# Substitutions in an antibody Fv facing an acidic surface of a DUF4327 protein

The site posed a problem of mixed chemistry. On the DUF4327 domain-containing protein from Halomicronema hongdechloris, aspartates and glutamates lay among nonpolar side chains, near an arginine and a pair of tryptophans. A binder had to cover this surface while compensating for the water it displaced from charged groups.

Target sequence: MQDTMTNQQVAHPMMKFQRQVQSLVNSKVVKSHDPLWKIALLFGNDWAYWRRELEEFDFTTQDPIEELLAVESWEE

Starting Fv sequences: VH: EVQLQQSGAELVKPGASVKLSCTASGFSITRSKLHWVKQRPEQGLEWIGRIFVQVGITKYDPKFQGKATITADTSSNAAYLQLSSLTSEDTAVYFCARERNALAYWGQGTLVTVSS VL: DIVLTQSPASLAVSLGQRATISCRASESAFDDEDYLLHWYQQKPGQPPKLLIYRVSNRASGIPTRFSGSGSRTDFTLTINPVEADDVATYYCQQEYLYLWAFGGGTKLEIK

A model of the two together, with the target as the first chain:
Amino acid sequence: MQDTMTNQQVAHPMMKFQRQVQSLVNSKVVKSHDPLWKIALLFGNDWAYWRRELEEFDFTTQDPIEELLAVESWEE
Amino acid sequence: EVQLQQSGAELVKPGASVKLSCTASGFSITRSKLHWVKQRPEQGLEWIGRIFVQVGITKYDPKFQGKATITADTSSNAAYLQLSSLTSEDTAVYFCARERNALAYWGQGTLVTVSS
Amino acid sequence: DIVLTQSPASLAVSLGQRATISCRASESAFDDEDYLLHWYQQKPGQPPKLLIYRVSNRASGIPTRFSGSGSRTDFTLTINPVEADDVATYYCQQEYLYLWAFGGGTKLEIK
Repeated sequence: MQDTMTNQQVAHPMMKFQRQVQSLVNSKVVKSHDPLWKIALLFGNDWAYWRRELEEFDFTTQDPIEELLAVESWEE
Repeated sequence: EVQLQQSGAELVKPGASVKLSCTASGFSITRSKLHWVKQRPEQGLEWIGRIFVQVGITKYDPKFQGKATITADTSSNAAYLQLSSLTSEDTAVYFCARERNALAYWGQGTLVTVSS
Repeated sequence: DIVLTQSPASLAVSLGQRATISCRASESAFDDEDYLLHWYQQKPGQPPKLLIYRVSNRASGIPTRFSGSGSRTDFTLTINPVEADDVATYYCQQEYLYLWAFGGGTKLEIK
């Protein structure tokens, strides 16, 4: 497997969001069974953007955080 | 146009299992949430559960845990409801529905009759 | 867990008058923006049809004579004016976390 061809690819924004949310679970700020809306205040002004992105991928903010963390690919 | 086409009526014996299908057209189920809803004759609606196809995670109303199994197959663009250990209480119409905000798109329903 | 109590179980309303259907939830379900309470219409022999989502938003194609209101645990569907085509059973539904629950239904008739 060659690793050199990935250095110019930009990670999907949802991957970055997903990693941030994983970090919040790892640090026990939220629980994986909590609904997504519980992170809203933690993202402040950025939440409106991420809520819209979640909806584009058919999430609702009542979905548990664990479902966001289970996504393996964000591309169509 | 978004459509959900459900499989035909079933007449089954107590103790058996049945598997109902819900085939989507006009959208891919790959990122969809698909729900199943039960309605006994002359009764109200009961939520069974839903599958979030993209992540392969299913959630059930506790009353249907162990009774119902929801699956999906992206190659056939369909979701399935399997009901096990059938009794007369399982005689009902079963609907599939696609979630967009709420349950915005519904299949036509499948009647399951459990003969006693 | 989640219990939605609809009242009345049935009602008869004259054509042109107002019908009011109540739904009380055992738990409040608010995300960061909205209460997660929805309304459906079901005519005999048909699947349910979404009328109102998130308390007060009409689904596509739903006439303005259907409206929803409420907050926290008390919600109302109003049909004004009632028309003959509105003879149906009406259900409320709530999302609470990942679970969904329906109310028991309210049957509307024309008197």

HC and LC denote the antibody's heavy and light chains, with residues numbered sequentially along each chain shown. All structures and binding outcomes were computed, and none was measured. Each design was compared with the parent sequence, the best up to that point, and only substitutions that improved on it were carried forward.

## Design 1: HC R50->N

With HC R50->N, binding was expected to fall far below that of the parent sequence. The CDR-H2 arginine had formed salt bridges with target D63 and E67, whereas the short, neutral asparagine made no lasting contact. The bridge from HC K59 to target E66 also disappeared. New contacts elsewhere, including a bridge from HC K33 to target E67, apparently could not compensate.

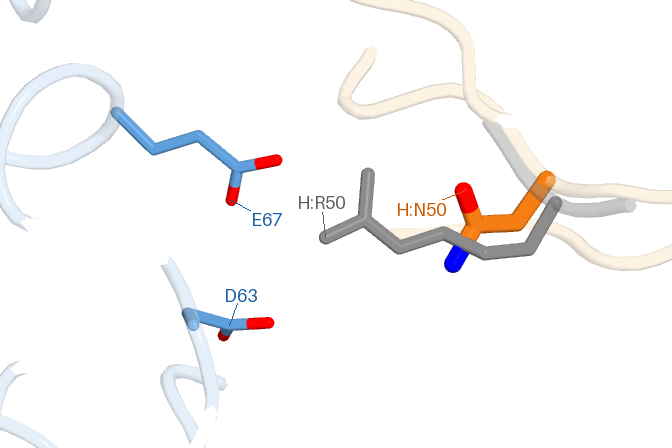
HC R50->N beside target D63 and E67, with the old side chain gray, the new one orange and target residues blue. Each close-up shows one of several predicted models, with close polar atoms joined by dashes; the description keeps to bonds found in a majority of the models.

## Design 2: LC F30->Y

The predicted outcome of LC F30->Y for target engagement was essentially no change. Phenylalanine and tyrosine alike only grazed target W37 and Q62 from CDR-L1, so the added hydroxyl probably had no useful partner.

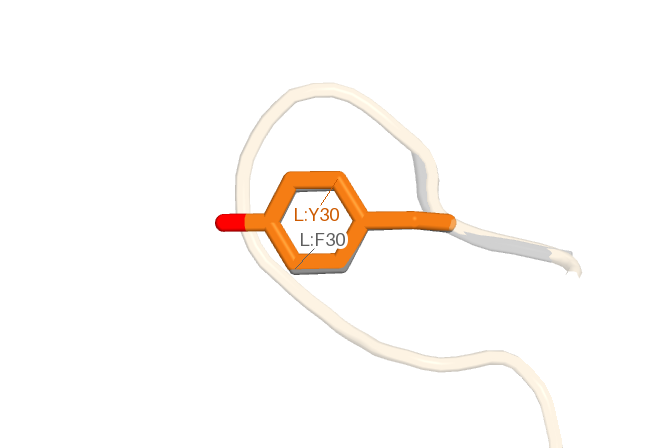
LC F30->Y, with no target residue near enough to be drawn.

## Design 3: LC E33->W

The modelled grip of the LC E33->W variant neither tightened nor loosened appreciably. The CDR-L1 glutamate had rested against target R51 and paired with its charge. Tryptophan gave up the salt bridge but lay against both R51 and target A48, suggesting an even trade of charge pairing for packing.

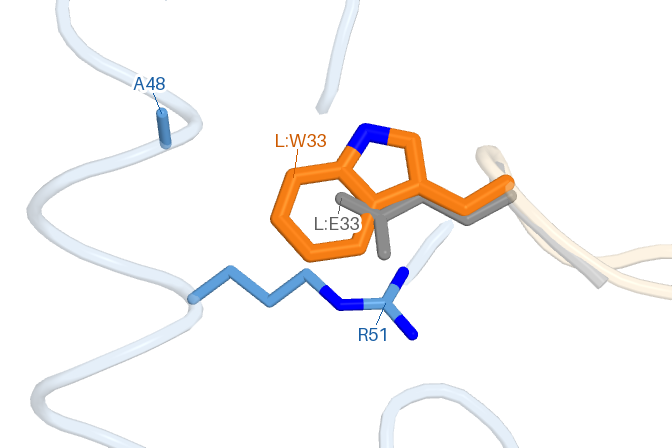
LC E33->W with target A48 and R51.

## Design 4: HC F52->H

Predicted affinity after HC F52->H stood above that of the parent sequence. Histidine preserved the packing of this CDR-H2 position against target F59 and E67 and added a hydrogen bond to E67. A flat ring with a hydrogen-bond donor plausibly suited a spot where an aromatic group met a carboxylate. The substitution was carried forward.

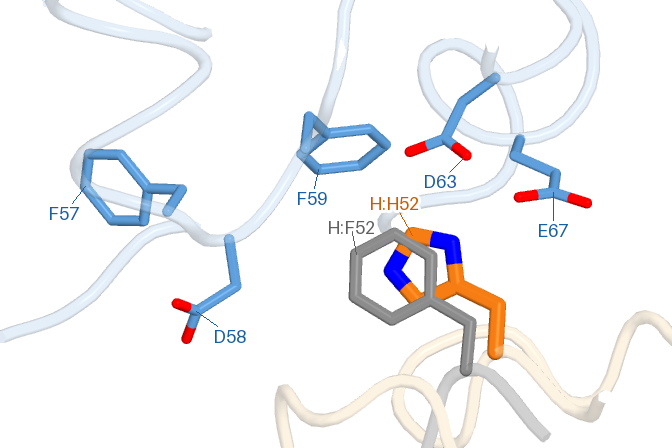
HC F52->H among target F57, D58, F59, D63 and E67.

## Design 5: HC V55->T

HC V55->T was predicted to leave the antibody less able to bind. Both side chains sat against target E67, A70 and V71, so the contacts alone did not explain the loss. Threonine has a hydroxyl in place of a valine methyl, which may have been costly to bury against the target's alanine and valine.

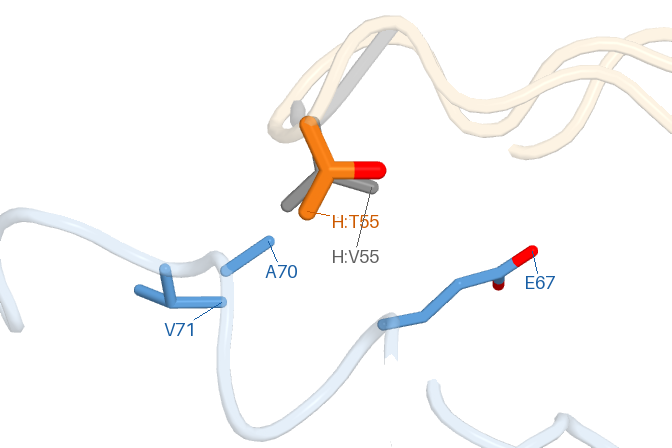
HC V55->T with target E67, A70 and V71.

## Design 6: HC I57->V

In computed binding, the HC I57->V variant was impaired. Isoleucine had spanned target E66 and E67 in the parent sequence, but valine, one carbon smaller, reached only E67. That lost reach probably mattered more than a new contact between LC D32 and target A40.

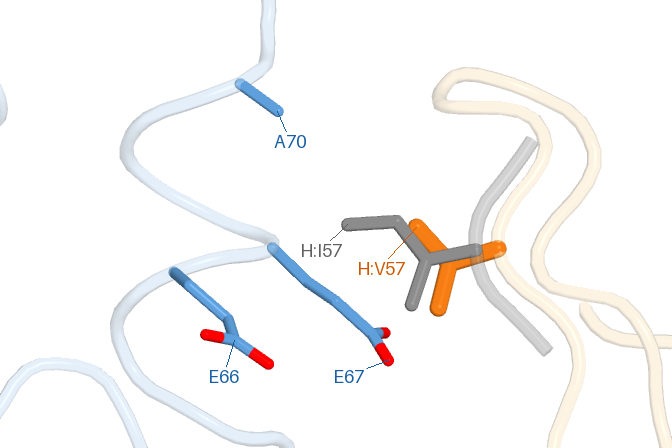
HC I57->V with target E66, E67 and A70.

## Design 7: LC L97->S

With LC L97->S, binding was expected to stay about level with the parent sequence. The CDR-L3 leucine had leaned on target P35, while serine merely brushed target H33, P35 and Q62. The hydrophobic contact with the proline therefore seemed to contribute little.

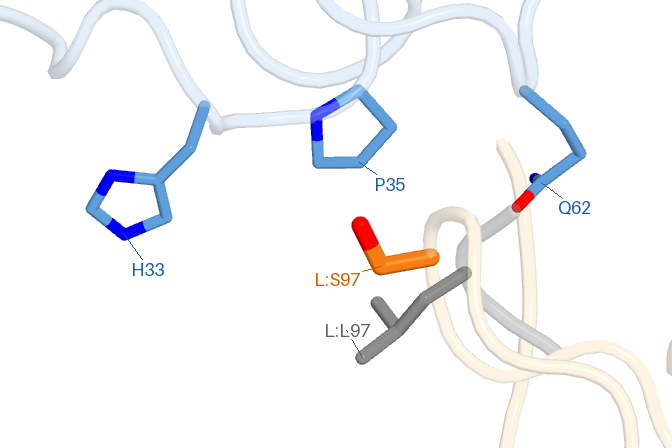
LC L97->S with target H33, P35 and Q62.

## Design 8: LC Y98->W

LC Y98->W brought no real change in predicted engagement of the target. Either ring lay against target P64 from CDR-L3, and the larger indole found no further partner.

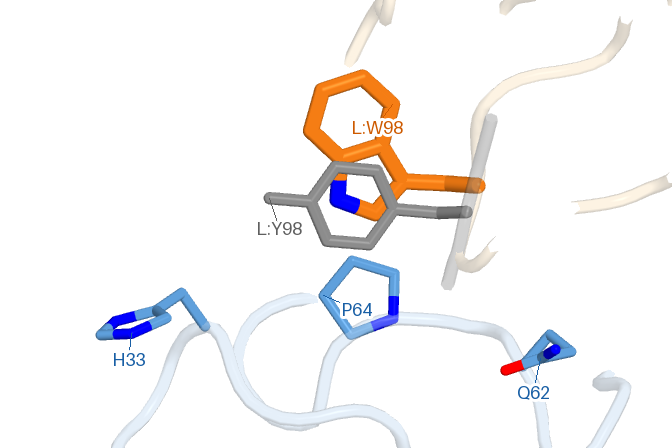
LC Y98->W with target H33, Q62 and P64.

## Design 9: HC H52->D

The modelled grip of the HC H52->D variant loosened greatly. Histidine had contacted target F59 and hydrogen-bonded to target E67. The aspartate variant could not be placed reliably on the target, so its contacts were unknown. A likely cause was the loss of the ring together with a new negative charge near target D63 and E67.

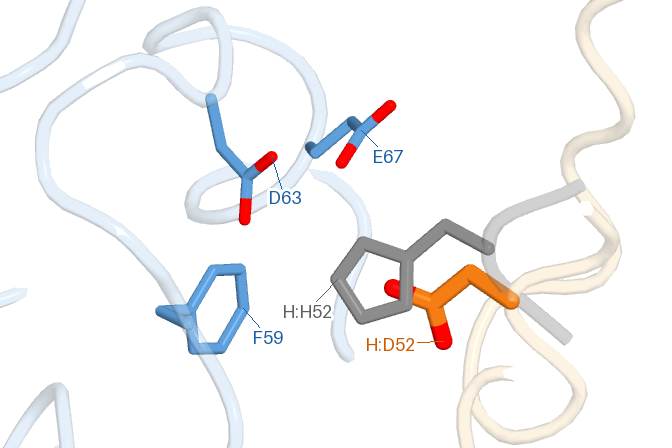
HC H52->D with target F59, D63 and E67.

## Design 10: HC R50->Y

Computed affinity after HC R50->Y stood far below that of the parent sequence. Tyrosine packed against target E67 and hydrogen-bonded to it, but the salt bridges to target D63 and E67 were gone. Taken with the asparagine result, this suggested that the position needed positive charge, and that a neutral contact was a poor replacement.

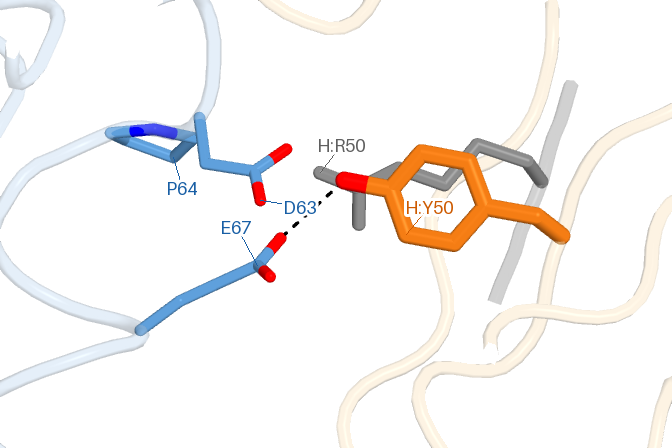
HC R50->Y with target D63, P64 and E67.

## Design 11: HC R31->L

HC R31->L was expected to make the antibody less able to bind. Leucine kept the CDR-H1 contact with target F57 and also met target E76, while HC R98 gained a salt bridge to target D58. These gains left the decline unexplained. Arginine may have offered longer-range attraction to the surrounding acidic residues even without a salt bridge.

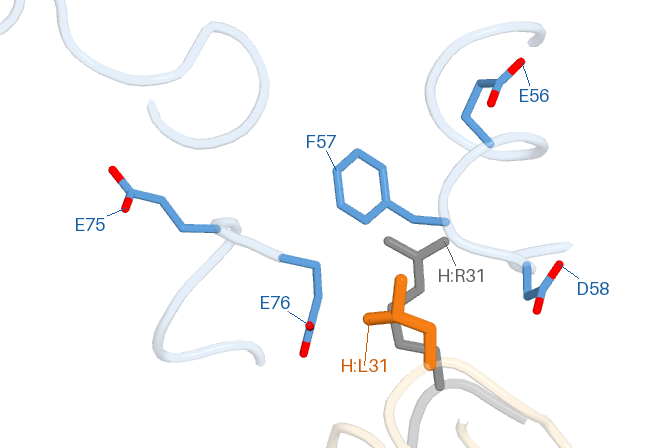
HC R31->L among target E56, F57, D58, E75 and E76.

## Design 12: LC Y98->Q

In predicted binding, the LC Y98->Q variant was about unchanged. Glutamine retained tyrosine's contact with target P64 and added a hydrogen bond to the backbone of target Q62. With tyrosine, tryptophan and glutamine all comparable, an aromatic ring appeared unnecessary here, and the new bond may simply have replaced one to water.

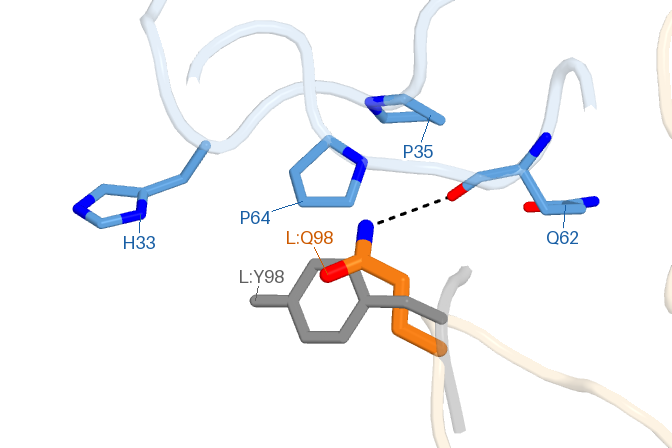
LC Y98->Q with target H33, P35, Q62 and P64.

## Design 13: HC H52->M

With HC H52->M, binding was expected to decrease relative to the parent sequence. Methionine still lay against target F59 and E67 but lacked the hydrogen bond to E67. Phenylalanine had shown the same pattern, supporting the inference that histidine's advantage came from adding a polar bond to its packing.

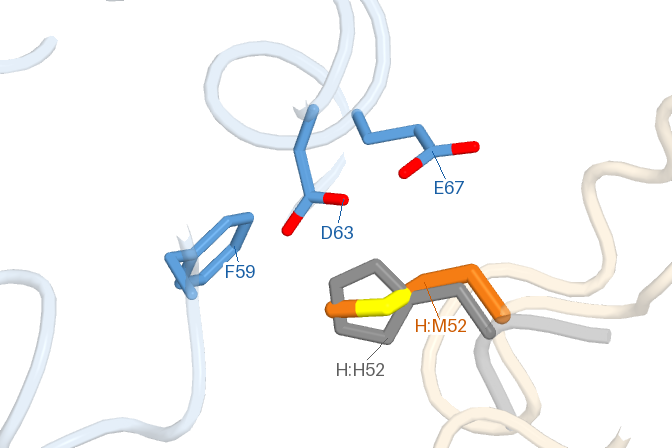
HC H52->M with target F59, D63 and E67.

## Design 14: HC R100->N

The computed effect of HC R100->N on target engagement was negligible. The CDR-H3 arginine had formed a salt bridge with target D58, and asparagine held no persistent contact. The same exchange had been very costly at HC 50, so this bridge seemed much less valuable, perhaps because it was more exposed to water.

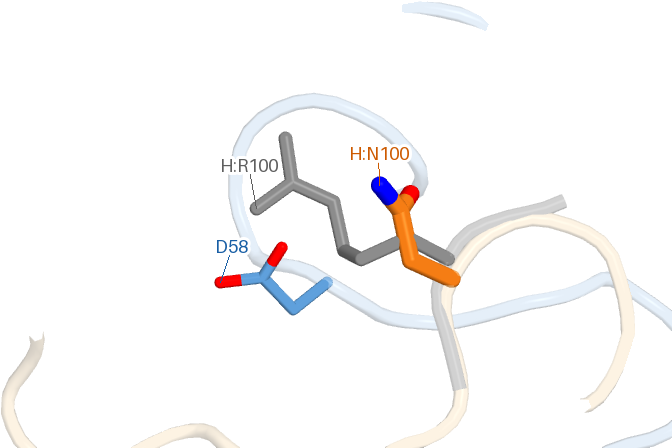
HC R100->N with target D58.

## Design 15: LC E95->N

The predicted grip of the LC E95->N variant remained much the same. Both residues only skimmed target Q62. Elsewhere, HC R98 gained a salt bridge with target D58 and LC D31 packed against target T61, but LC R54 approached the like charge of target R51 and LC D32 lost packing against target W37 and R51. These shifts may have cancelled out.

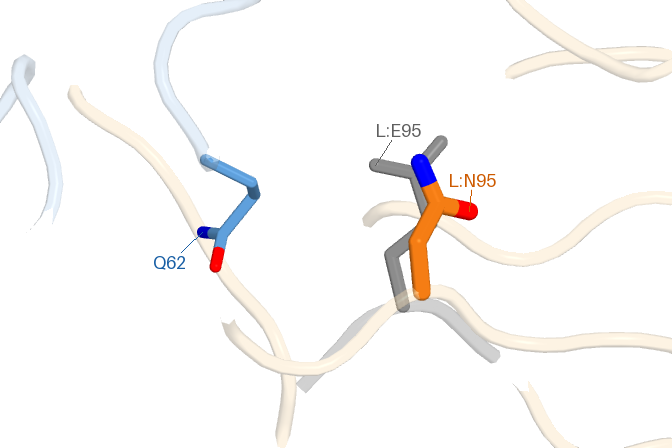
LC E95->N with target Q62.

## Design 16: LC L36->W

Modelled affinity after LC L36->W stood above that of the parent sequence. The CDR-L1 leucine had contacted only target Q62, whereas tryptophan covered target T60 as well. LC D34 gained a salt bridge to target R51, LC E95 settled against Q62, and LC D32 exchanged packing against target W37 and R51 for A40. The benefit could have come from the broad indole, the adjustments around it, or both. The substitution was kept.

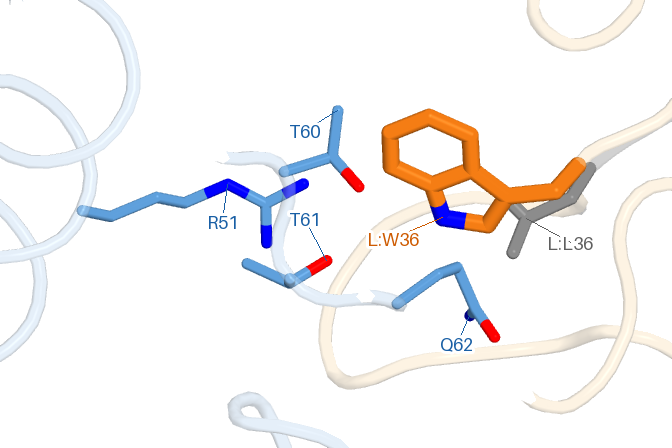
LC L36->W with target R51, T60, T61 and Q62.

## The Fv with HC F52->H and LC L36->W

The best design overall combined HC F52->H and LC L36->W. Its predicted binding was far better than that of the starting Fv, and its interface was modelled with confidence.

Final Fv sequences: VH: EVQLQQSGAELVKPGASVKLSCTASGFSITRSKLHWVKQRPEQGLEWIGRIHVQVGITKYDPKFQGKATITADTSSNAAYLQLSSLTSEDTAVYFCARERNALAYWGQGTLVTVSS VL: DIVLTQSPASLAVSLGQRATISCRASESAFDDEDYWLHWYQQKPGQPPKLLIYRVSNRASGIPTRFSGSGSRTDFTLTINPVEADDVATYYCQQEYLYLWAFGGGTKLEIK

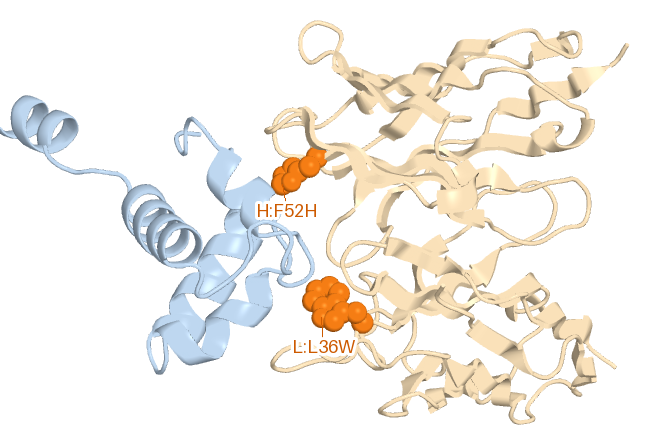
The whole final complex, with the target pale blue, the antibody pale orange, and HC H52 and LC W36 as orange spheres.

## What the predictions favored at this site

CDR-H2 appeared to carry the interface, centered on target E67. The predictions favored arginine at HC 50 to pair with target D63 and E67, and histidine at HC 52 to combine packing with a hydrogen bond. Beside them they favored nonpolar side chains of sufficient reach, valine at HC 55 and isoleucine at HC 57. In CDR-H1, arginine was preferred to leucine at HC 31. HC K33 and K59 also paired with target carboxylates, although neither was varied.

On the light chain, the predictions favored a broad aromatic side chain at LC 36, over target T60 and Q62. Acidic LC residues 31 to 34 surrounded target R51, though the charge at LC 33 was replaceable. LC 30, 95, 97 and 98 and HC 100 tolerated the substitutions tried without benefiting from them.

The changes to avoid were a neutral residue at HC 50 and an acidic one at HC 52, which caused the largest predicted losses. Packing without a hydrogen bond at HC 52, a hydroxyl at HC 55 and a shorter side chain at HC 57 were also disfavored.